# Mutating a minibinder against an SCP2 domain-containing protein

The target is an SCP2 domain-containing protein from Mycobacteriaceae.

Target sequence: MTTIDDLMRRAAKMIAEDPEQARKFGGIYKFALDGEGGRTFIVDFTDDPRVTDGDGKAQCTISMTASDFIDVVEGRAGPRSLFFKGRLSISGDWRLAMRMRKLNKVMGGGHD

Starting binder: DEEAEQAREALETLLRRASGKNPPASLSPQEQRKLEAFFDYLDNGDPDELLELFGPAAAEVFEAYRDD

Backbone model:
């Protein structure tokens, strides 16, 4: 069963394999995940791209349950649908939020 | 030019109202329709309802959200 730890490791691996691509993507994202297995982490796509456990500075914050996040990354749920149901919240830079939709395919390994 | 700025300001106001813990269902029906038209444009590239709701400059201005 996929965990938030698994997804964080996957993102860190993607960054390590191509940090230049991560820097081109840009932006600092916070994922504030609650519920069972939930945690907060930062994905920084700026000068020193990395994944950091815990709270921190971000330009775009995406909030939802850990379960819904895993469902989105694995292609079982659509982020637009969750948003209109009030299960996914966006704060900060909406351009970054919309860009994250495209990144979902890359970091999630093609669960569409 | 002025139509473009009005469309940009209208979108930014709408997105700010849809941000944070406020569920989109708490928006007025007109606000929900505008937000759905924005997402439809991003998903499908069809600007018809977007232009109707935000004005003729909307597609050009909102392209930044579509292509990155």

Every structure here, and every gain, loss or lack of change in binding, is computed rather than measured.

## 1. L15F + A18W + K21S

In the starting binder, L15 rests against target W94, A18 grazes target F83 and W94, and K21 makes no consistent contact. What happens with aromatic rings at the first two positions and serine at the third?

Result: The variant ranks worse than the start. It has no reliably modelled pose, so its contacts are unknown. The larger rings may crowd the target's aromatic surface, though no single mutation can be blamed.

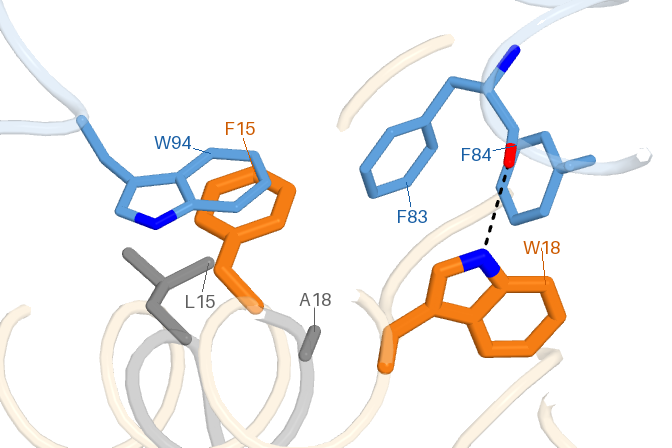
A18W and L15F near target F83, F84 and W94, with old side chains in gray, new ones in orange and target residues in blue. Each close-up shows one of several predicted models, with close polar atoms joined by dashes; some don't hold up in repeat predictions, and the text doesn't count them.

## 2. A18V + E36R

Binder A18, in a loop, only just reaches target F83 and W94, while E36 in helix 2 lies against target F84. How do valine and arginine fare here?

Result: Predicted affinity rises, and this becomes the best design so far. V18 packs against target F83 and W94, and R36 keeps the F84 contact, although binder F39 loses touch with W94. Valine plausibly fills space that alanine leaves empty, but the charge reversal may also contribute.

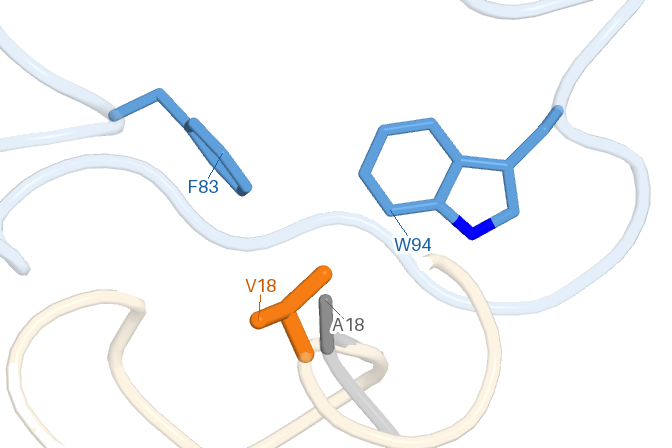
A18V beside target F83 and W94.

## 3. P24A

The binder's loop residue P24 sits against target F83 and F84. What does alanine do in its place?

Result: Computed binding goes down, so P24 stays. A24 touches the same rings, leaving the drop unexplained by contacts. Proline restricts the backbone and may help hold the loop in a shape that suits the target.

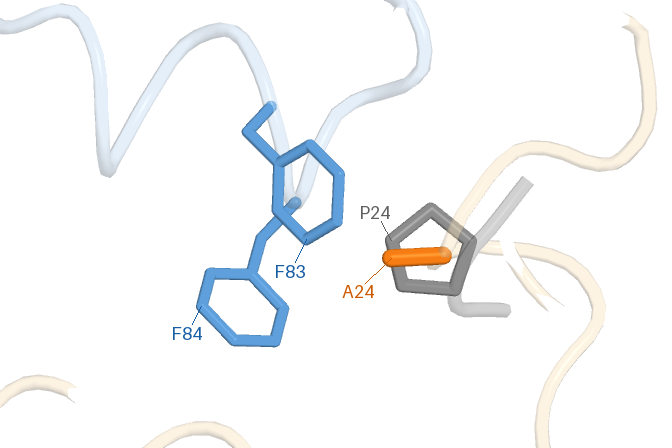
P24A beside target F83 and F84.

## 4. L15Y + D40E

Binder L15 in helix 1 contacts target W94, and D40 in helix 2 forms a salt bridge with target R80. What follows from enlarging both side chains?

Result: Predicted affinity falls sharply, and the variant is discarded. No dependable pose emerges. Tyrosine may be too bulky beside target W94, or the longer acid may misalign the salt bridge.

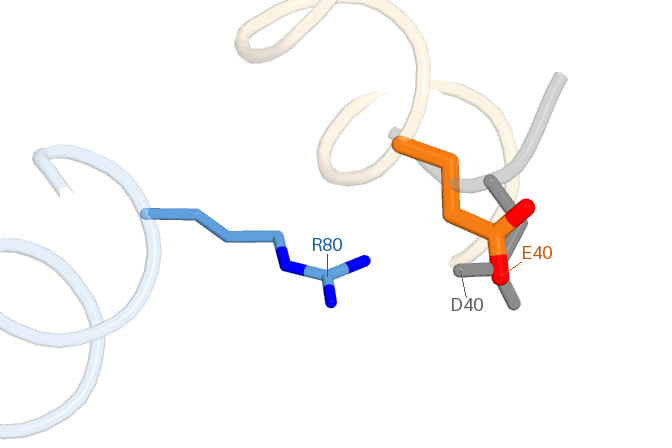
D40E near target R80.

## 5. S19T + R36M

Binder S19, in a loop, hydrogen-bonds to target W94, and R36 leans on target F84. How does the design respond to threonine and methionine?

Result: It ranks far worse, and neither mutation is kept. The modelled complex is too uncertain to show why. Threonine's extra methyl group could disturb the loop, but its effect cannot be separated from that of replacing arginine.

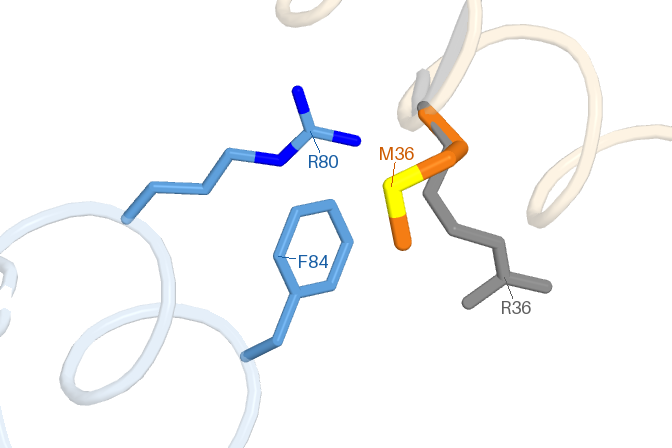
R36M near target R80 and F84, with the variant superimposed on the earlier design's pose.

## 6. F39Y + L42Q

In binder helix 2, F39 nestles among target R80, F83, F84 and M98, and L42 also meets M98. What is the effect of making both more polar?

Result: The pair is predicted to impair binding severely and is dropped. The binder cannot be placed with confidence. A likely cost is burying a hydroxyl or amide against a largely nonpolar surface that cannot replace its hydrogen bonds to water.

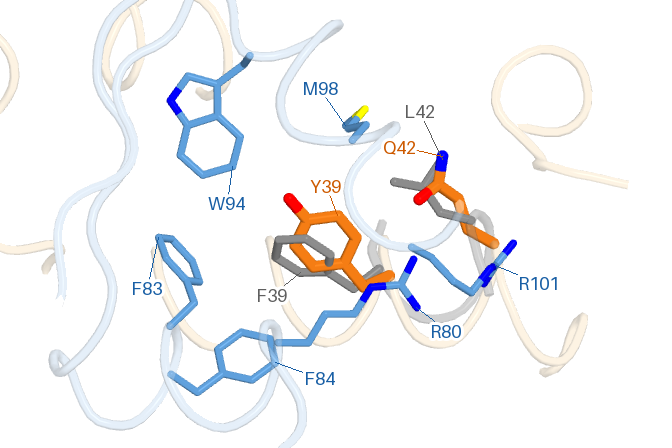
F39Y and L42Q with target R80, F83, F84, W94, M98 and R101.

## 7. L42Y + D43E

Binder L42 touches target M98, and its neighbour D43 forms salt bridges with target R80, R101 and K105. Do a tyrosine and a longer acid change the ranking?

Result: The variant ranks worse and is set aside. Y42 still contacts target M98 and hydrogen-bonds to the backbone of M98 and R99, while binder F38 and F39 gain contact with target M98 and W94, respectively. However, E43 keeps only the bridge to target R101 and sits near the negatively charged target D112. Poorer charge pairing may outweigh the added contacts.

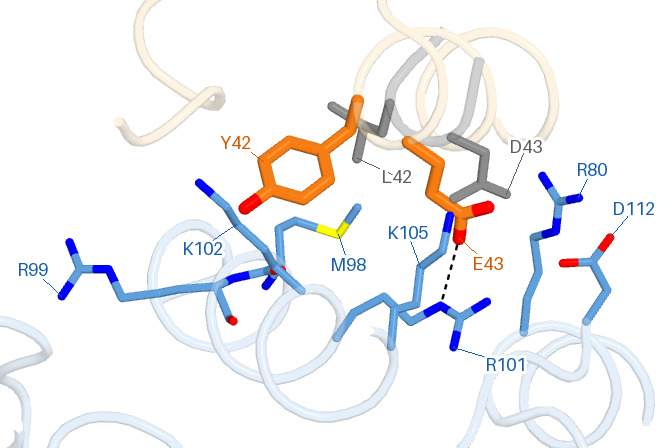
D43E and L42Y with target R80, M98, R99, R101, K102, K105 and D112.

## 8. D68L

The binder's C-terminal residue, D68, makes only glancing contact with target R99. What if it becomes a hydrophobic leucine?

Result: Predicted affinity is essentially unchanged, and D68 is retained. L68 lies against target R95 and forms a hydrogen bond through its own backbone to target K102. These contacts apparently bring little net benefit, perhaps because a chain end is mobile.

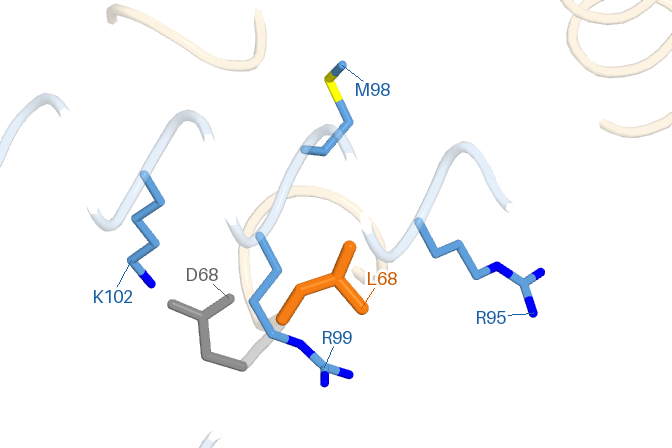
D68L with target R95, M98, R99 and K102.

## 9. D68N

Binder D68, still just brushing target R99, now becomes asparagine, which is similar in size but uncharged. How does this variant compare?

Result: Predicted affinity increases greatly, and D68N joins A18V + E36R in the best design so far. N68 also merely brushes target R99, so the contacts do not explain the gain. Since leucine removes the charge without helping, the small polar amide itself may matter.

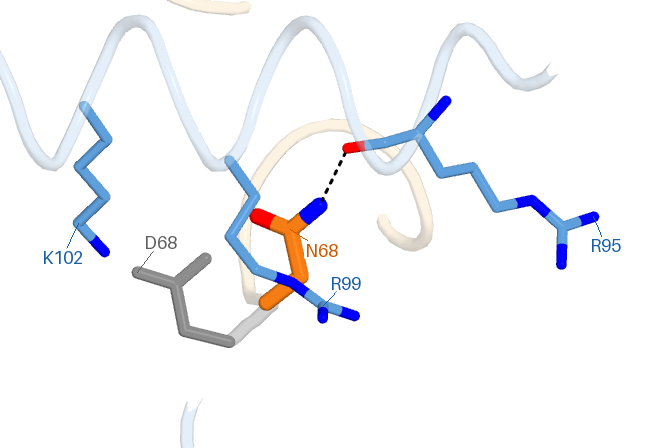
D68N with target R95, R99 and K102.

## 10. D1S + Q6A + G20H

Binder D1 at the N-terminus and Q6 in helix 1 have no lasting contact with the target. The loop residue G20 shares a backbone-to-backbone hydrogen bond with target I90. What comes of mutating all three?

Result: Computed binding goes up, and all three mutations carry forward. H20 loses the bond to target I90 and only skims target S89. Binder S19 loses its hydrogen bond to target W94, while binder F39 regains contact with that ring. The loop may trade polar contacts for better aromatic packing, but no mutation is tested alone.

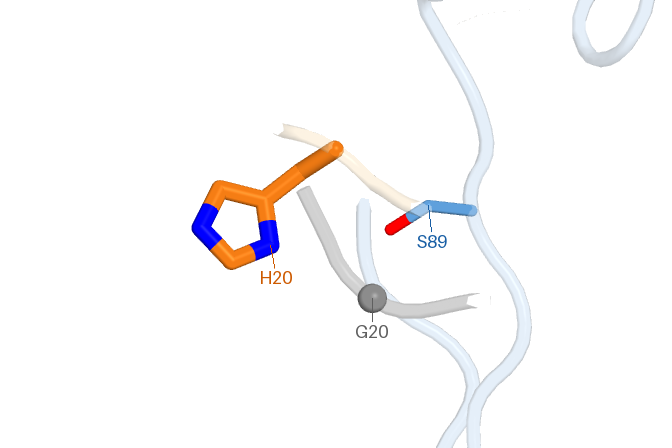
G20H near target S89, with the old binder superimposed on the new pose.

## 11. L15W + F39E

Binder L15 meets target W94, and F39 is now surrounded by target R80, F83, F84, W94, M98 and R101. How do tryptophan at 15 and glutamate at 39 perform?

Result: Predicted affinity decreases steeply, and both are rejected. There is no trustworthy pose to inspect. Glutamate probably sacrifices the ring's packing and puts a charge among nonpolar groups, while tryptophan may add crowding.

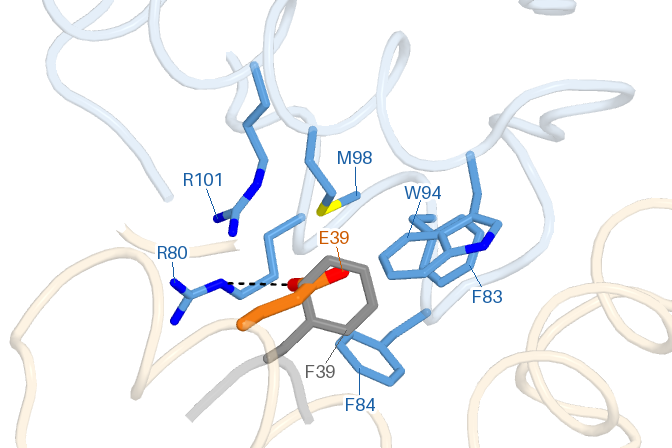
F39E with target R80, F83, F84, W94, M98 and R101.

## 12. R36E + N68D

In the best design so far, binder R36 touches target F84 and lies near the similarly charged target R80. Binder N68 now rests on target R99 and hydrogen-bonds to the backbone of target R95. What does restoring both starting residues do?

Result: The variant ranks worse, so R36 and N68 remain. E36 keeps the F84 contact, and salt bridges form from binder E36, D68 and D43 to target R80, K102 and K105, respectively. Given variant 9, losing N68 is a plausible cause. Exposed salt bridges often add little because water competes for the charges.

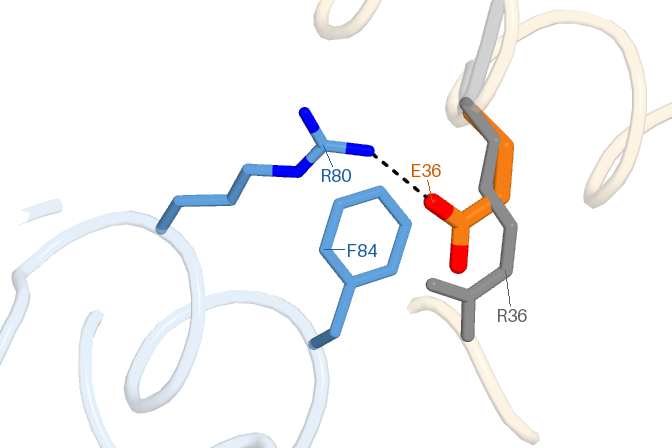
R36E near target R80 and F84.

## 13. L35F + F39V + Y65W

Binder L35 in helix 2 lies against target F83 and F84, and F39 spans those rings along with target R80, W94, M98 and R101. Binder Y65 in helix 4 contacts target W94 and R95. What happens when position 39 shrinks and the other two grow?

Result: Computed binding goes down sharply, and the variant is abandoned without a credible pose. Valine may leave a central cavity that larger rings on either side cannot fill, or those rings may themselves clash.

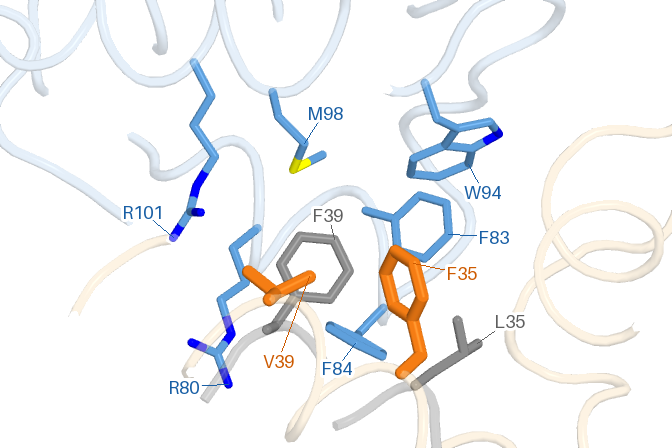
F39V and L35F with target R80, F83, F84, W94, M98 and R101.

## 14. R36V + D43N + Y65L

Binder R36 contacts target F84 near R80, D43 pairs with target R80 and R101, and Y65 covers target W94 and R95. What is the effect of removing two charges and an aromatic ring?

Result: This combination ranks far worse and is not adopted. Its placement on the target is uncertain. Asparagine cannot form salt bridges and leucine lacks tyrosine's flat face, so either could contribute, as could the shorter side chain at 36.

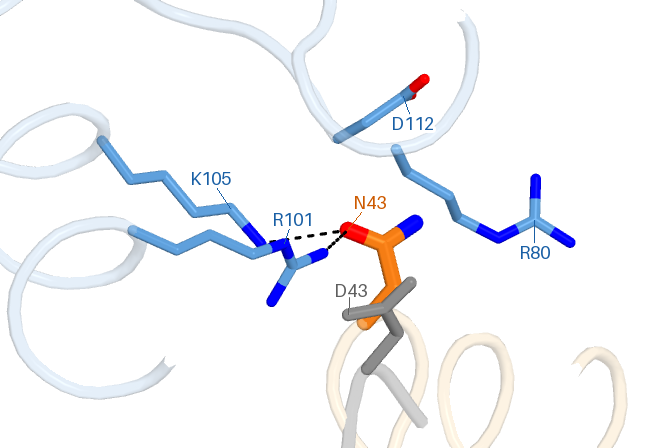
D43N with target R80, R101, K105 and D112.

## 15. Y65R

Binder Y65 presses against target W94 and R95. How does arginine fare as the only mutation?

Result: It is predicted to impair binding greatly, and Y65 stays. R65 still touches target R95, bringing positive charges together, but no longer packs against W94. Binder F39 also loses target W94, and binder N68 loses its bond to R95. Repulsion and lost aromatic packing probably outweigh the gains: binder F38 meets target M98, and binder E12 and D43 form salt bridges with target R95 and K105, respectively.

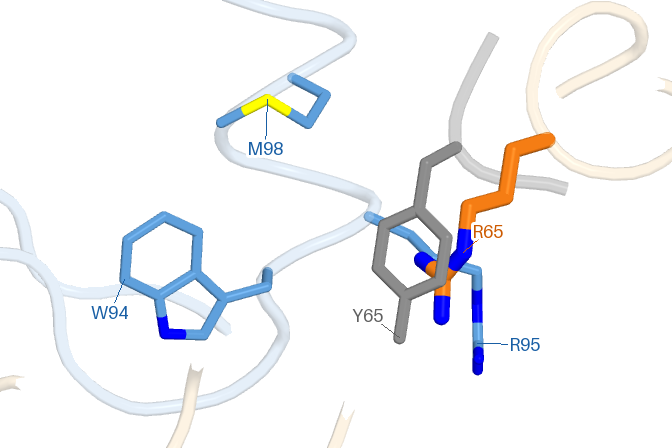
Y65R with target W94, R95 and M98.

## 16. F39D + L42I + A64E

Binder F39 sits amid target R80, F83, F84, W94, M98 and R101. Binder L42 touches target M98, and A64 in helix 4 hardly reaches target R95. What do two new acids and an isoleucine do?

Result: Predicted affinity falls a long way, and the mutations are discarded. D39 forms salt bridges with target R80 and R101 and touches F84, but loses F83, W94 and M98. I42 keeps its M98 contact. Binder E64 pairs with target R95, and binder D43 with target K105, while binder R8 comes near the like-charged R95 and binder N68 loses its bond to that residue. The new charge pairs seem unable to replace phenylalanine's packing.

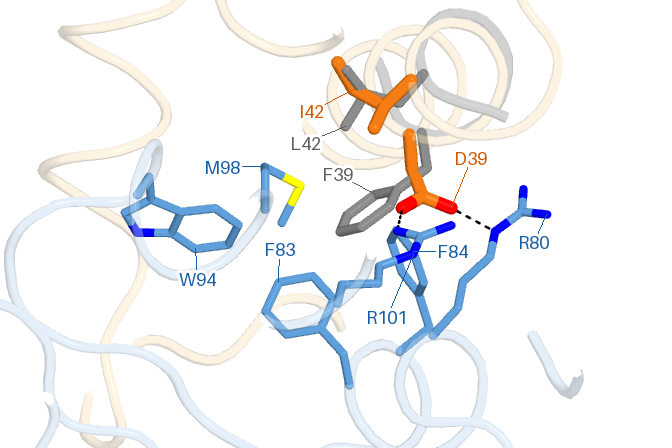
F39D and L42I with target R80, F83, F84, W94, M98 and R101.

## What this target wants from a binder

The best design overall is variant 10, which carries D1S + Q6A + A18V + G20H + E36R + D68N. It ranks far better than the start, and its interface is predicted with confidence.

Final binder: SEEAEAAREALETLLRRVSHKNPPASLSPQEQRKLRAFFDYLDNGDPDELLELFGPAAAEVFEAYRDN

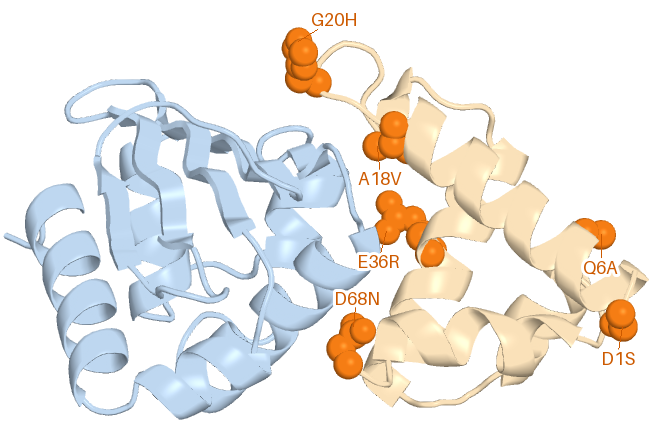
The final complex, with the target in pale blue, the binder in pale orange and side chains that differ from the start as orange spheres.

The predictions favor a close hydrophobic fit over target F83, F84, W94 and M98. Binder F39 lies at its centre, supported by L15, V18, P24, L35, F38 and L42, while Y65 covers target W94 and R95. Single mutations support keeping proline at 24 and tyrosine at 65. Every variant that replaces F39 ranks far worse, although each also carries other mutations.

Around this patch, the predictions favor short acids at binder positions 40 and 43, facing target R80 and, for 43, R101 as well. They also favor a neutral amide at 68. Arginine at 36 is compatible with the nearby target R80, but its own contribution is never isolated.

The changes to avoid, on this computed evidence, are large rings at binder position 15, small, polar or charged replacements at 39, polar groups at 42 and arginine at 65. Although the site is rich in positive charge, the predictions favor preserving its nonpolar packing over adding salt bridges.